# Minibinder design review: a Paraburkholderia LprI-like protein

Target sequence: MIHRTSLILAFMIAPIIAPAKTVYSGKFDYHYFKSPDQYFSGHSAADVAHMCDTGDHATNDDLAQCSHRKFDHAGRALDKILRSAKIKIGSNDRSLKAEGEPLALPYFLKSQDSWAQYRDNECYTETYMMGEAAERYIYFWECMANITQDRVKELQEVLKE

Starting binder sequence: MVDFKELLHLVLKARRYAEEDGNERAKEVLEKYKMSGDDPDYNYDDIKELFDEFKELVEENES

A model of the two together, with the target as the first chain:
């Protein structure tokens, strides 16, 4: 009885493990972000301001909401100046109408809508150019805040007497 | 605070060094940047440190 021992050489194929994506990747809709007021619930306004101004003990997500808070503050300033702009332009349009000239207010409203679309698309552009990284939402909200602050300054100059 | 617009420009330069020049240090810094999101304790001190790594990389390649 001849025992044939067959040596079977098994080739071990190591699995190729593709790196997993972090939660700071892919497309996002900024409207689904938790508001800064909700995120910082249970913290005093002074404590939030200190953390946001210094970065002391701030996580990456805290800093993103700090920039989001800055955007919310700029948005409130914009809402205020927009009310003033509409009143001033509308008042001037009454004189223009009496003179048989084109009205400005319809174009101002279209301009503001176009500006909001520009802001959103520019900040998505610059954020997606950064790629996958923890900092992506800090950058996004900072971009949104800065463009909105710039718009407030522009409208302040338009309304300057 | 870190200038995040400057960070965008540094990242774009680092990608060029990695992809066009085959710069291995640029690849390492970009991987660290990309994988920072896996650290639940990643904080502002870490962001400053990484920002400085990008600045050093760019200064060395453009000096």
């Amino acid at each position: 009885m001849i025992h044939r021992t067959s040596l079977i050489l098994a080739f071990m194929i190591a699995p190729i493990i593709a790196p997993a994506k972090t939660v700071y990747s892919g497309k996002f809709d900024y409207h689904y972000f938790k508001s800064p007021d909700q995120y910082f619930s249970g913290h005093s306004a002074a404590d939030v301001a200190h953390m946001c101004d210094t970065g002391d003990h701030a996580t990456n997500d805290d800093l993103a909401q700090c920039s989001h808070r800055k955007f919310d503050h700029a948005g409130r300033a914009l809402d205020k100046i927009l009310r003033s702009a509409k009143i001033k332009i509308g008042s001037n349009d009454r004189s223009l109408k009496a003179e048989g000239e084109p009205l400005a207010l319809p174009y101002f409203l279209k301009s503001q809508d176009s500006w909001a679309q520009y802001r959103d698309n520019e900040c998505y552009t610059e954020t997606y150019m950064m790629g996958e990284a923890a900092e992506r939402y800090i950058y996004f909200w900072e971009c949104m805040a800065n463009i909105t602050q710039d718009r407030v300054k522009e409208l302040q100059e338009v309304l300057k007497e | 605070m870190v200038d995040f617009k400057e960070l965008l420009h540094l990242v774009l330069k680092a990608r060029r060094y990695a992809e066009e020049d085959g710069n291995e240090r640029a690849k390492e810094v970009l991987e660290k940047y990309k994988m920072s999101g896996d650290d639940p304790d990643y904080n502002y001190d870490d962001i400053k440190e990484l920002f400085d790594e990008f600045k050093e990389l760019v200064e060395e390649n453009e000096s």

The target is a lysozyme inhibitor LprI-like N-terminal domain-containing protein from Paraburkholderia, and the binder has 63 residues. Every structure and binding outcome here comes from computation, not experiment.

The site centres on target residues Glu126 to Tyr139, where helical segments flank a short loop and nonpolar side chains mix with glutamates. The binder's first helix lies against the helical segments, and its second meets the loop. Binder Met1, Tyr42 and Tyr44 reach another patch, between target Thr54 and Leu63. All mutations are in the binder, and each step is compared with the parent, the best design so far.

## Step 1: p.Leu8Met and p.Tyr44Gln

Should p.Leu8Met and p.Tyr44Gln be adopted, the target is predicted to be held far more weakly. In the parent, Leu8 rests against target Glu126, Met129, Met130 and Tyr139, while binder Tyr44 covers target Gly55 and Leu63. The variant cannot be placed reliably. A more flexible chain at position 8 or the missing ring at 44 could be responsible, and neither mutation is kept.

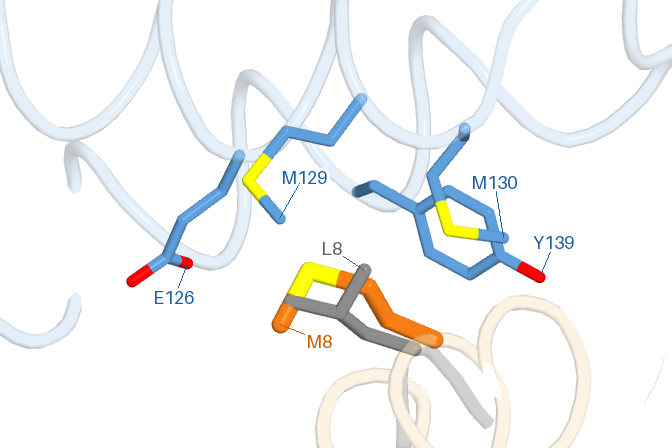
The p.Leu8Met site, with the old side chain in gray, the new one in orange and target Glu126, Met129, Met130 and Tyr139 in blue. Only one of the repeated predictions is pictured each time, with dashes for its possible hydrogen bonds; the text counts only contacts that most of the models share.

## Step 2: p.Val11Leu

The p.Val11Leu mutation is expected to make the binder less potent at binding than the parent. Val11, in the first helix, only grazes target Met130. Leucine reaches it properly, but binder Leu7 and Tyr33 lose contacts with that same methionine, and binder Ser36 loses its hydrogen bond to target Ala134. The larger side chain may displace its neighbours, and valine stays.

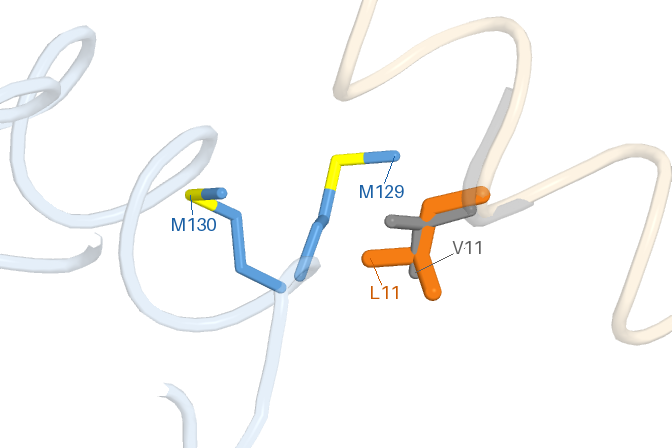
Close-up of p.Val11Leu beside target Met129 and Met130.

## Step 3: p.Phe4Val

In the modelled complex, the p.Phe4Val variant binds far less favorably than the parent. The first-helix Phe4 ring lies against target Glu135, Ile138 and Tyr139, and with valine no dependable binding arrangement emerges. A short, branched side chain probably cannot span this surface, so the parent stands.

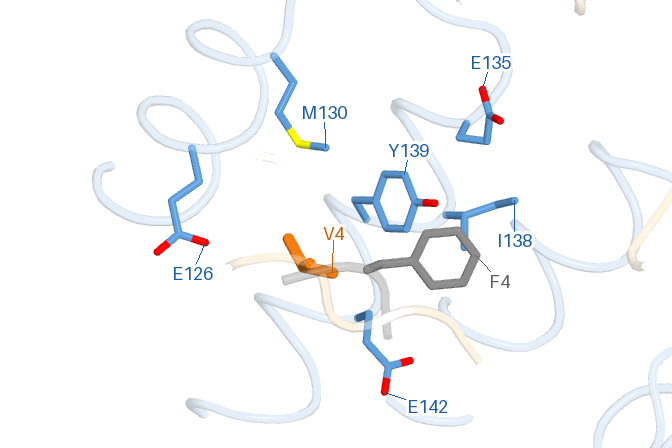
The p.Phe4Val site with target residues including Glu135, Ile138 and Tyr139.

## Step 4: p.Arg15Ile and p.Tyr44Leu

With p.Arg15Ile and p.Tyr44Leu, predicted binding trails the parent's by a wide margin. Binder Arg15 donates hydrogen bonds to the backbone of target Met129 and Met130, which an isoleucine side chain cannot do, and leucine removes the flat ring from position 44. The variant's placement is uncertain, the effects cannot be separated, and both mutations are dropped.

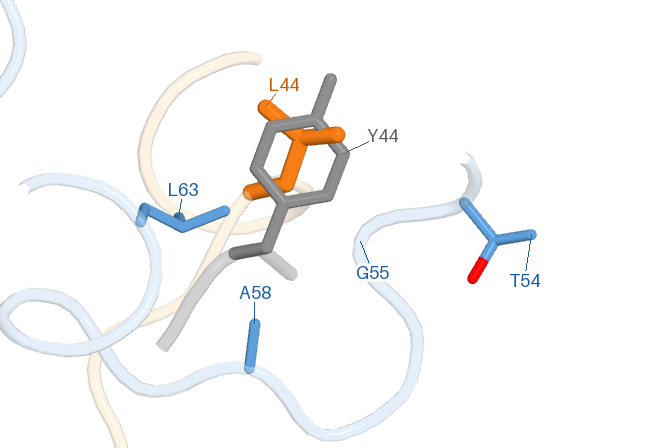
The p.Tyr44Leu site with target Thr54, Gly55, Ala58 and Leu63.

## Step 5: p.Tyr44Asn

Following p.Tyr44Asn, the binder is predicted to bind more weakly. Asparagine still touches target Leu63 from the third helix, but gives up tyrosine's contact with target Gly55 and the main-chain hydrogen bond to target Ala58. The ring may both cover this patch and hold the two backbones together. Tyrosine is retained.

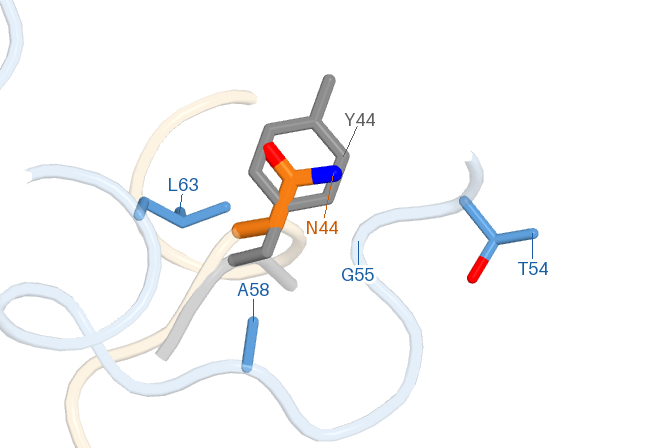
Close-up of p.Tyr44Asn near target Thr54, Gly55, Ala58 and Leu63.

## Step 6: p.Leu12Met and p.Arg15Trp

The computed outcome of p.Leu12Met with p.Arg15Trp is a greatly destabilized complex. In the parent, both positions engage target Met129, Leu12 through nonpolar contact and Arg15 through a bond to its backbone. No trustworthy pose is found for the variant. Bulky tryptophan may be a poor substitute for arginine's slender reach, though p.Leu12Met could also contribute. Neither is carried forward.

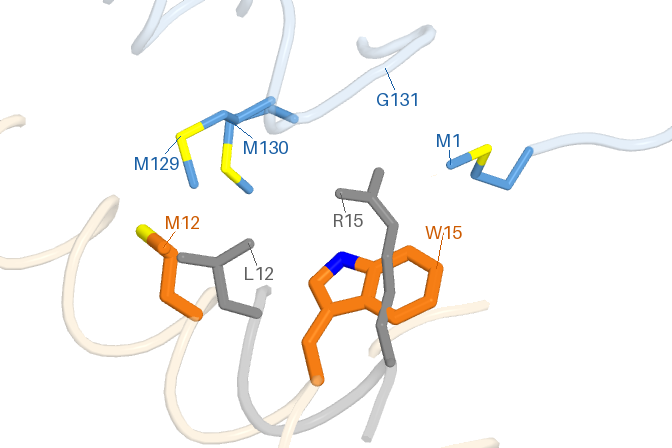
The p.Leu12Met and p.Arg15Trp sites with target residues including Met129, Met130 and Gly131.

## Step 7: p.Lys34Ile

Should p.Lys34Ile be adopted, the target is expected to be held about as tightly. Either side chain leans on target Glu132 from the second helix, suggesting that this contact does not depend on a positive charge. Binder Ser36 loses its hydrogen bond to target Ala134 with no evident net cost. The parent keeps lysine.

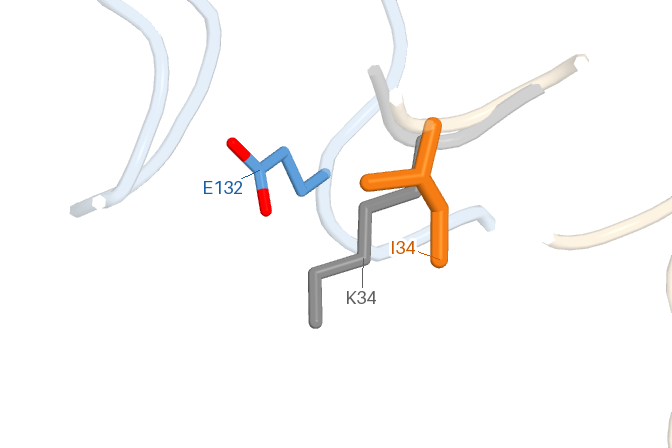
Close-up of p.Lys34Ile beside target Glu132.

## Step 8: p.Met1Gly

The p.Met1Gly mutation is predicted to leave the binder much less potent at binding. Binder Met1 sits against target Thr54, whereas the glycine variant finds no reliable position on the target. Removing the side chain may loosen the binder's N-terminus, although so modest a contact hardly explains the size of the loss. Methionine stays.

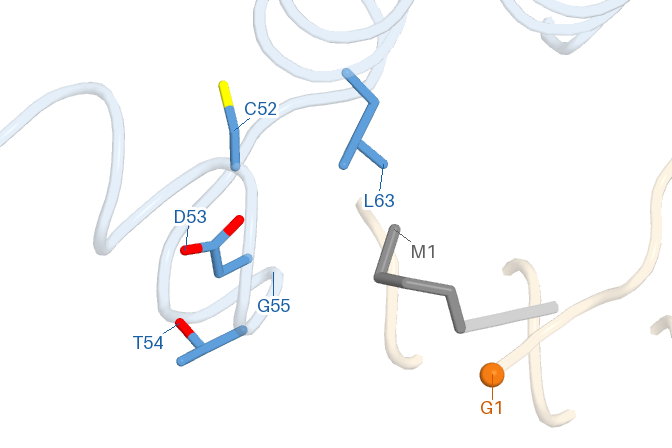
The p.Met1Gly site with target residues including Asp53, Thr54 and Gly55.

## Step 9: p.Arg25Lys and p.Asp38Tyr

In the modelled complex, the variant carrying p.Arg25Lys and p.Asp38Tyr binds more favorably than the parent. Both lie in the second helix, where position 25 makes no lasting target contact before or after. Asp38 merely brushes target Thr22, but tyrosine lies against target Pro19 and Thr22 and hydrogen-bonds to target Glu132 and the backbone of target Ala20.

Tyrosine adds surface and removes a negative charge near a glutamate, so it is the likelier contributor, though it is not tested alone. Both mutations enter the new parent.

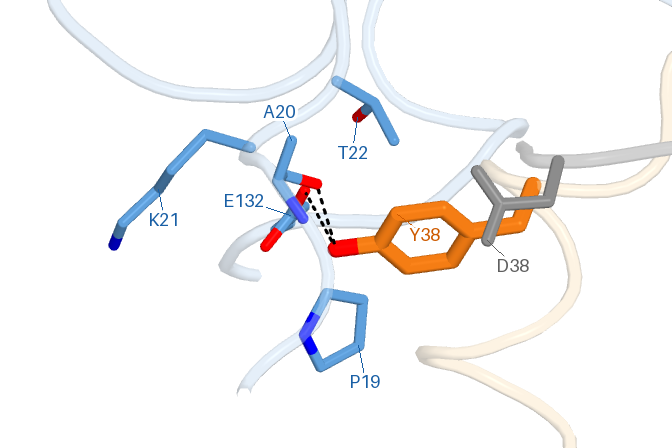
The p.Asp38Tyr site with target Pro19, Ala20, Lys21, Thr22 and Glu132.

## Step 10: p.Ser63Arg

Predicted binding by the p.Ser63Arg variant resembles that of the parent. Neither side chain engages the target steadily from the binder's C-terminus, so the added charge presumably has no partner. The mutation is not kept.

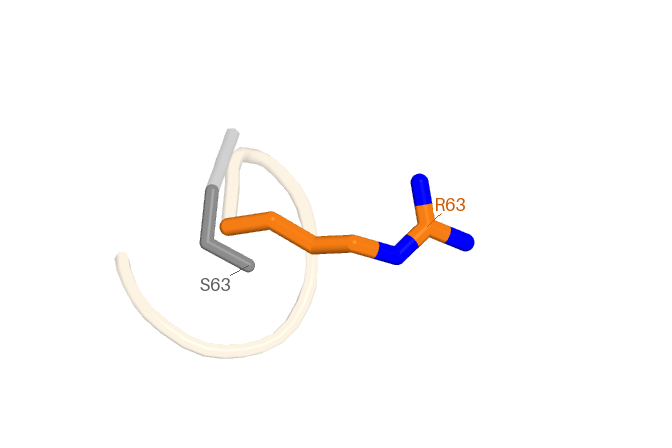
The p.Ser63Arg site, with no target residue near enough to draw.

## Step 11: p.Phe4Leu and p.Ser36Leu

Following p.Phe4Leu and p.Ser36Leu, computed binding is far weaker. In the parent, Phe4 meets target Ile138 and Tyr139, and the hydroxyl of binder Ser36 bonds to the backbone of target Ala134. Leucine offers neither a ring nor a hydroxyl, and the variant has no well-defined pose. Either change could be responsible, and both are set aside.

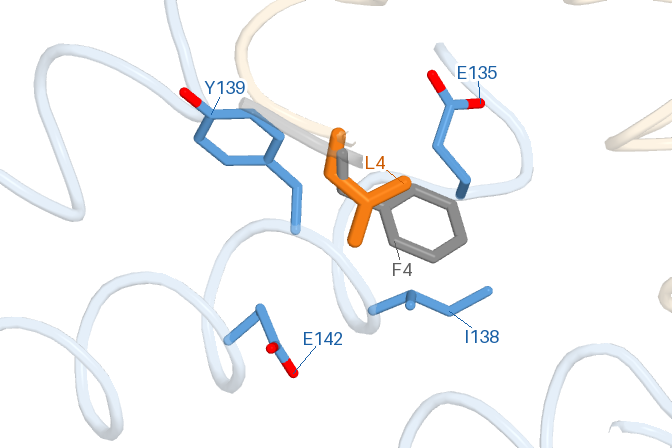
The p.Phe4Leu site with target Glu135, Ile138, Tyr139 and Glu142.

## Step 12: p.Tyr42His

The predicted outcome of p.Tyr42His is a much less stable complex. In this binder loop, histidine preserves the main-chain bond to target Asn60 and a hydrogen bond to target Glu135, but no longer covers target Ala134. Binder Leu7, Tyr33 and Ser36 also lose contacts, despite new ones from binder Lys5 and Tyr33. The larger tyrosine ring seems to help seat the interface, and it stays.

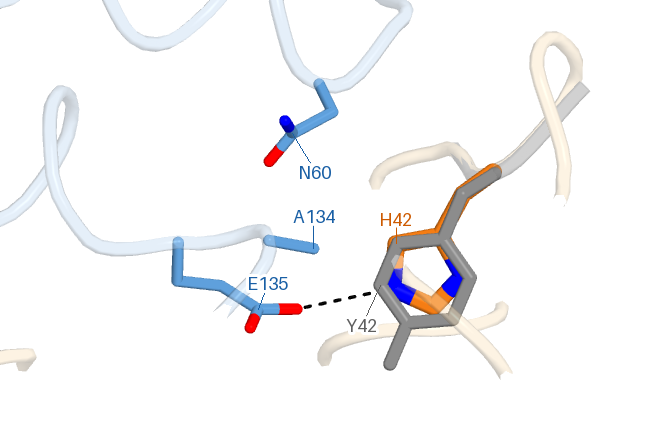
Close-up of p.Tyr42His with target Asn60, Ala134 and Glu135.

## Step 13: p.Met1Val and p.Tyr38Arg

Should p.Met1Val and p.Tyr38Arg be adopted, the target is predicted to be held more weakly. Valine loses methionine's contacts with target Asp53 and Thr54. Arginine forms a salt bridge with target Glu132 and still reaches target Ala20 and Thr22, but leaves target Pro19, while binder Leu7 and Tyr42 lose contacts with target Glu135. The new charge pair apparently cannot cover the combined losses, and the parent stands.

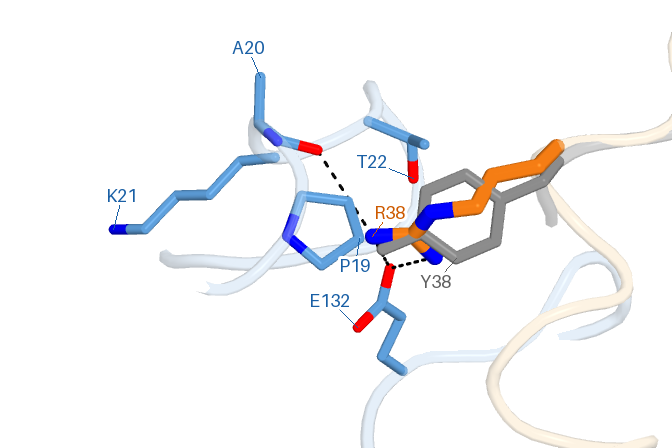
The p.Tyr38Arg site with target Pro19, Ala20, Lys21, Thr22 and Glu132.

## Step 14: p.Ser36Met

The p.Ser36Met mutation is expected to render the binder far less potent at binding. Methionine cannot reproduce serine's hydrogen bond to the target Ala134 backbone, and no convincing pose results. That bond disappears without net cost in step 7, so crowding by the longer side chain is the more plausible cause. Serine remains.

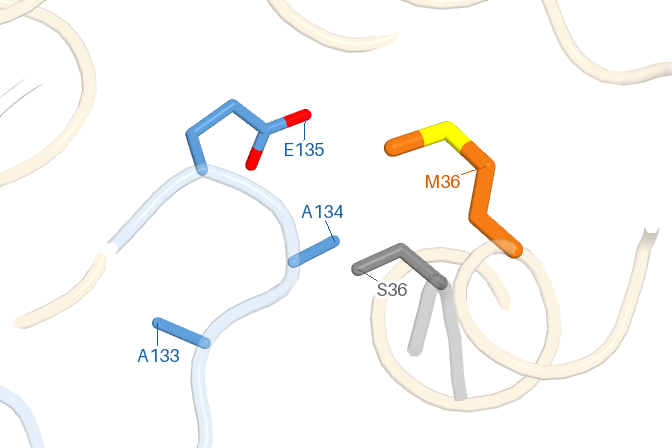
Close-up of p.Ser36Met beside target Ala133, Ala134 and Glu135.

## Step 15: p.Ser36Trp

In the modelled complex, the p.Ser36Trp variant binds much less favorably than the parent. Tryptophan trades serine's hydrogen bond for contact with target Asn60, Ala134 and Ile138. The first helix gains some contacts, but binder Lys5 and Leu8 lose their hold on target Glu126, and binder Leu7 leaves target Met130. The bulky ring appears to push the binder into a poorer fit, and it is not kept.

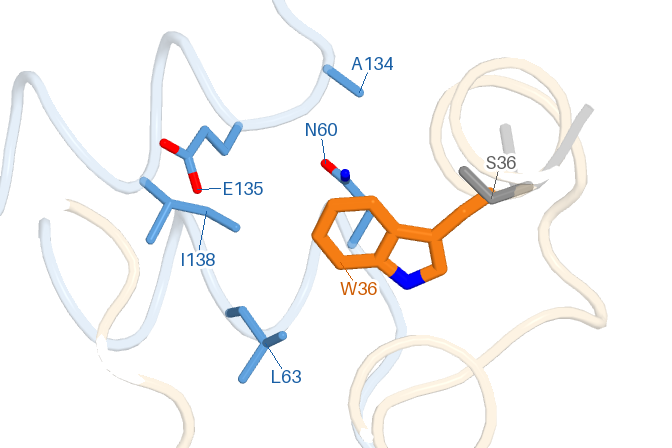
The p.Ser36Trp site, with the old binder laid onto the new pose, near target Asn60, Leu63, Ala134, Glu135 and Ile138.

## Step 16: p.Tyr33Phe

Predicted binding by the p.Tyr33Phe variant far surpasses that of the parent. The second-helix ring still rests on target Met130 and Ala133, without the hydroxyl that bonded to the methionine's backbone. Binder Leu7 gains target Tyr139, and binder Lys5 exchanges its salt bridge with target Glu126 for contact with target Asn146. Binder Tyr38 and Tyr42 lose hydrogen bonds to target Ala20 and Glu135, respectively.

Burying the hydroxyl may cost more than its bond repays, although the contacts alone do not explain so large a gain. This variant becomes the parent.

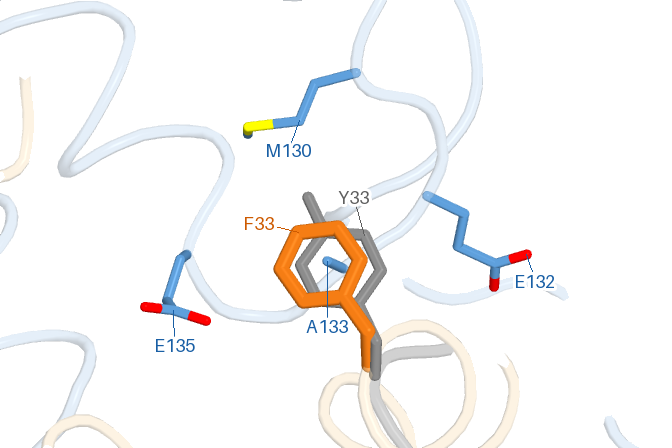
The p.Tyr33Phe site with target Met130, Glu132, Ala133 and Glu135.

## Step 17: p.Arg15Val

Following p.Arg15Val, the binder is computed to bind more weakly. Arginine bonds to the backbone of target Met129 and Met130 at the end of a helix, where free carbonyls generally suit a positive donor. Valine makes no persistent contact, and a new one between binder Phe33 and target Glu135 apparently does not compensate. Arginine stays.

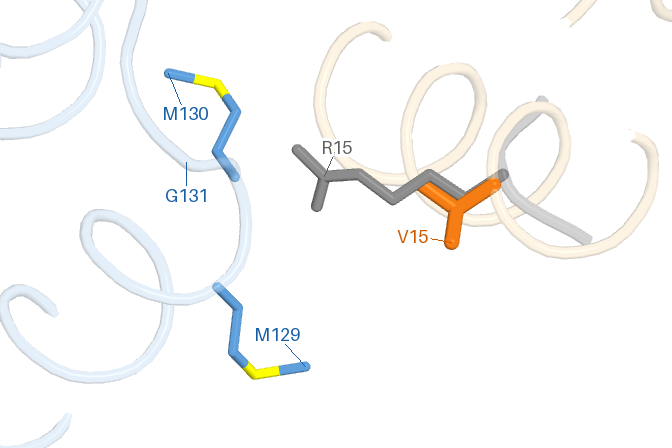
Close-up of p.Arg15Val near target Met129, Met130 and Gly131.

## Step 18: p.Leu7Lys and p.Tyr44Leu

The modelled outcome of p.Leu7Lys with p.Tyr44Leu is a strongly destabilized complex. Binder Leu7 touches target Met130, Glu135 and Tyr139, of which lysine keeps only the last. Leucine at 44 still meets target Gly55 and Leu63 but lacks the main-chain bond to target Ala58. Binder Phe4 also changes partners, and binder Met1 comes away. A charge in the nonpolar centre may be disruptive, but its share is unknown, and both mutations are dropped.

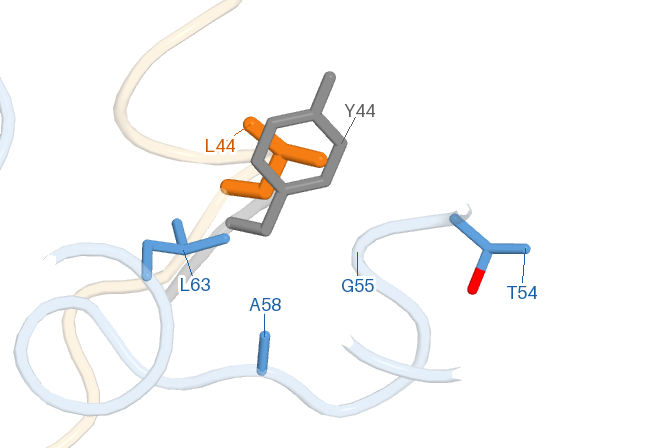
Close-up of p.Tyr44Leu beside target Thr54, Gly55, Ala58 and Leu63.

## Step 19: p.Phe4Asp

Should p.Phe4Asp be adopted, the target is expected to be held much more weakly. The parent's Phe4 rests on target Ile138, while the variant cannot be positioned with confidence. As with valine, losing the ring is a likely cause, perhaps compounded by repulsion from nearby target glutamates. Phenylalanine is retained.

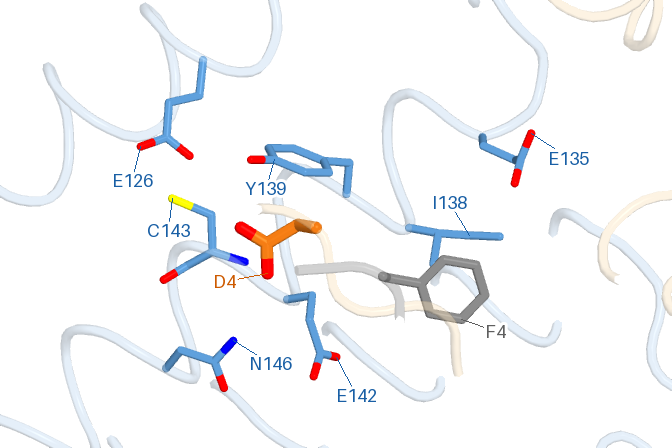
The p.Phe4Asp variant laid onto the earlier design's pose, with target residues including Glu126, Glu135, Ile138, Tyr139 and Glu142.

## The resulting design

The best design overall is the parent from step 16, carrying p.Arg25Lys, p.Tyr33Phe and p.Asp38Tyr. It is predicted to bind far better than the starting binder, and its interface is modelled with confidence.

Final binder sequence: MVDFKELLHLVLKARRYAEEDGNEKAKEVLEKFKMSGYDPDYNYDDIKELFDEFKELVEENES

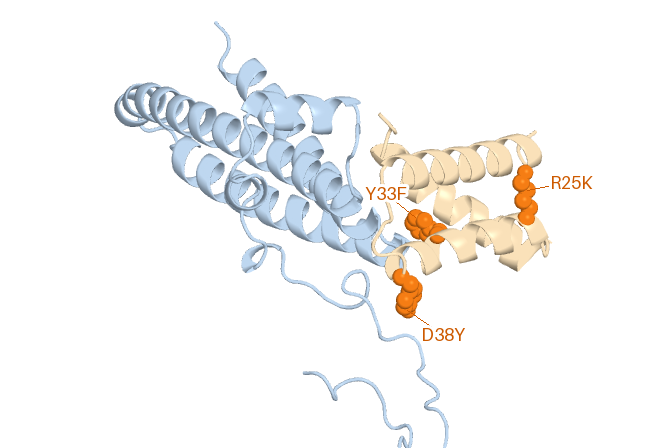
The whole final complex, with the target in pale blue, the binder in pale orange and side chains that differ from the start as orange spheres.

## What this target wants from a binder

The predictions favor a nonpolar face over target Met129, Met130, Ile138 and Tyr139, supplied by binder Phe4, Leu7, Leu8, Leu12 and Phe33. Phenylalanine is preferred to valine or aspartate at position 4 and to tyrosine at 33. The leucines are changed only alongside other residues, so their individual importance is less certain.

Around that face, the models favor binder Arg15 as a donor to the target backbone, Met1 beside target Thr54, and tyrosines at binder positions 42 and 44, which combine ring packing with main-chain hydrogen bonds. Tyrosine at 38 probably helps by reaching target Thr22 and Glu132. Binder positions 34 and 63 each tolerate the replacement tried.

The predictions argue against enlarging binder Val11 or Ser36, shrinking the interface rings, or putting charge into the nonpolar face. They favor side chains that fit without unseating their neighbours, since a new contact or salt bridge can come with weaker computed binding overall.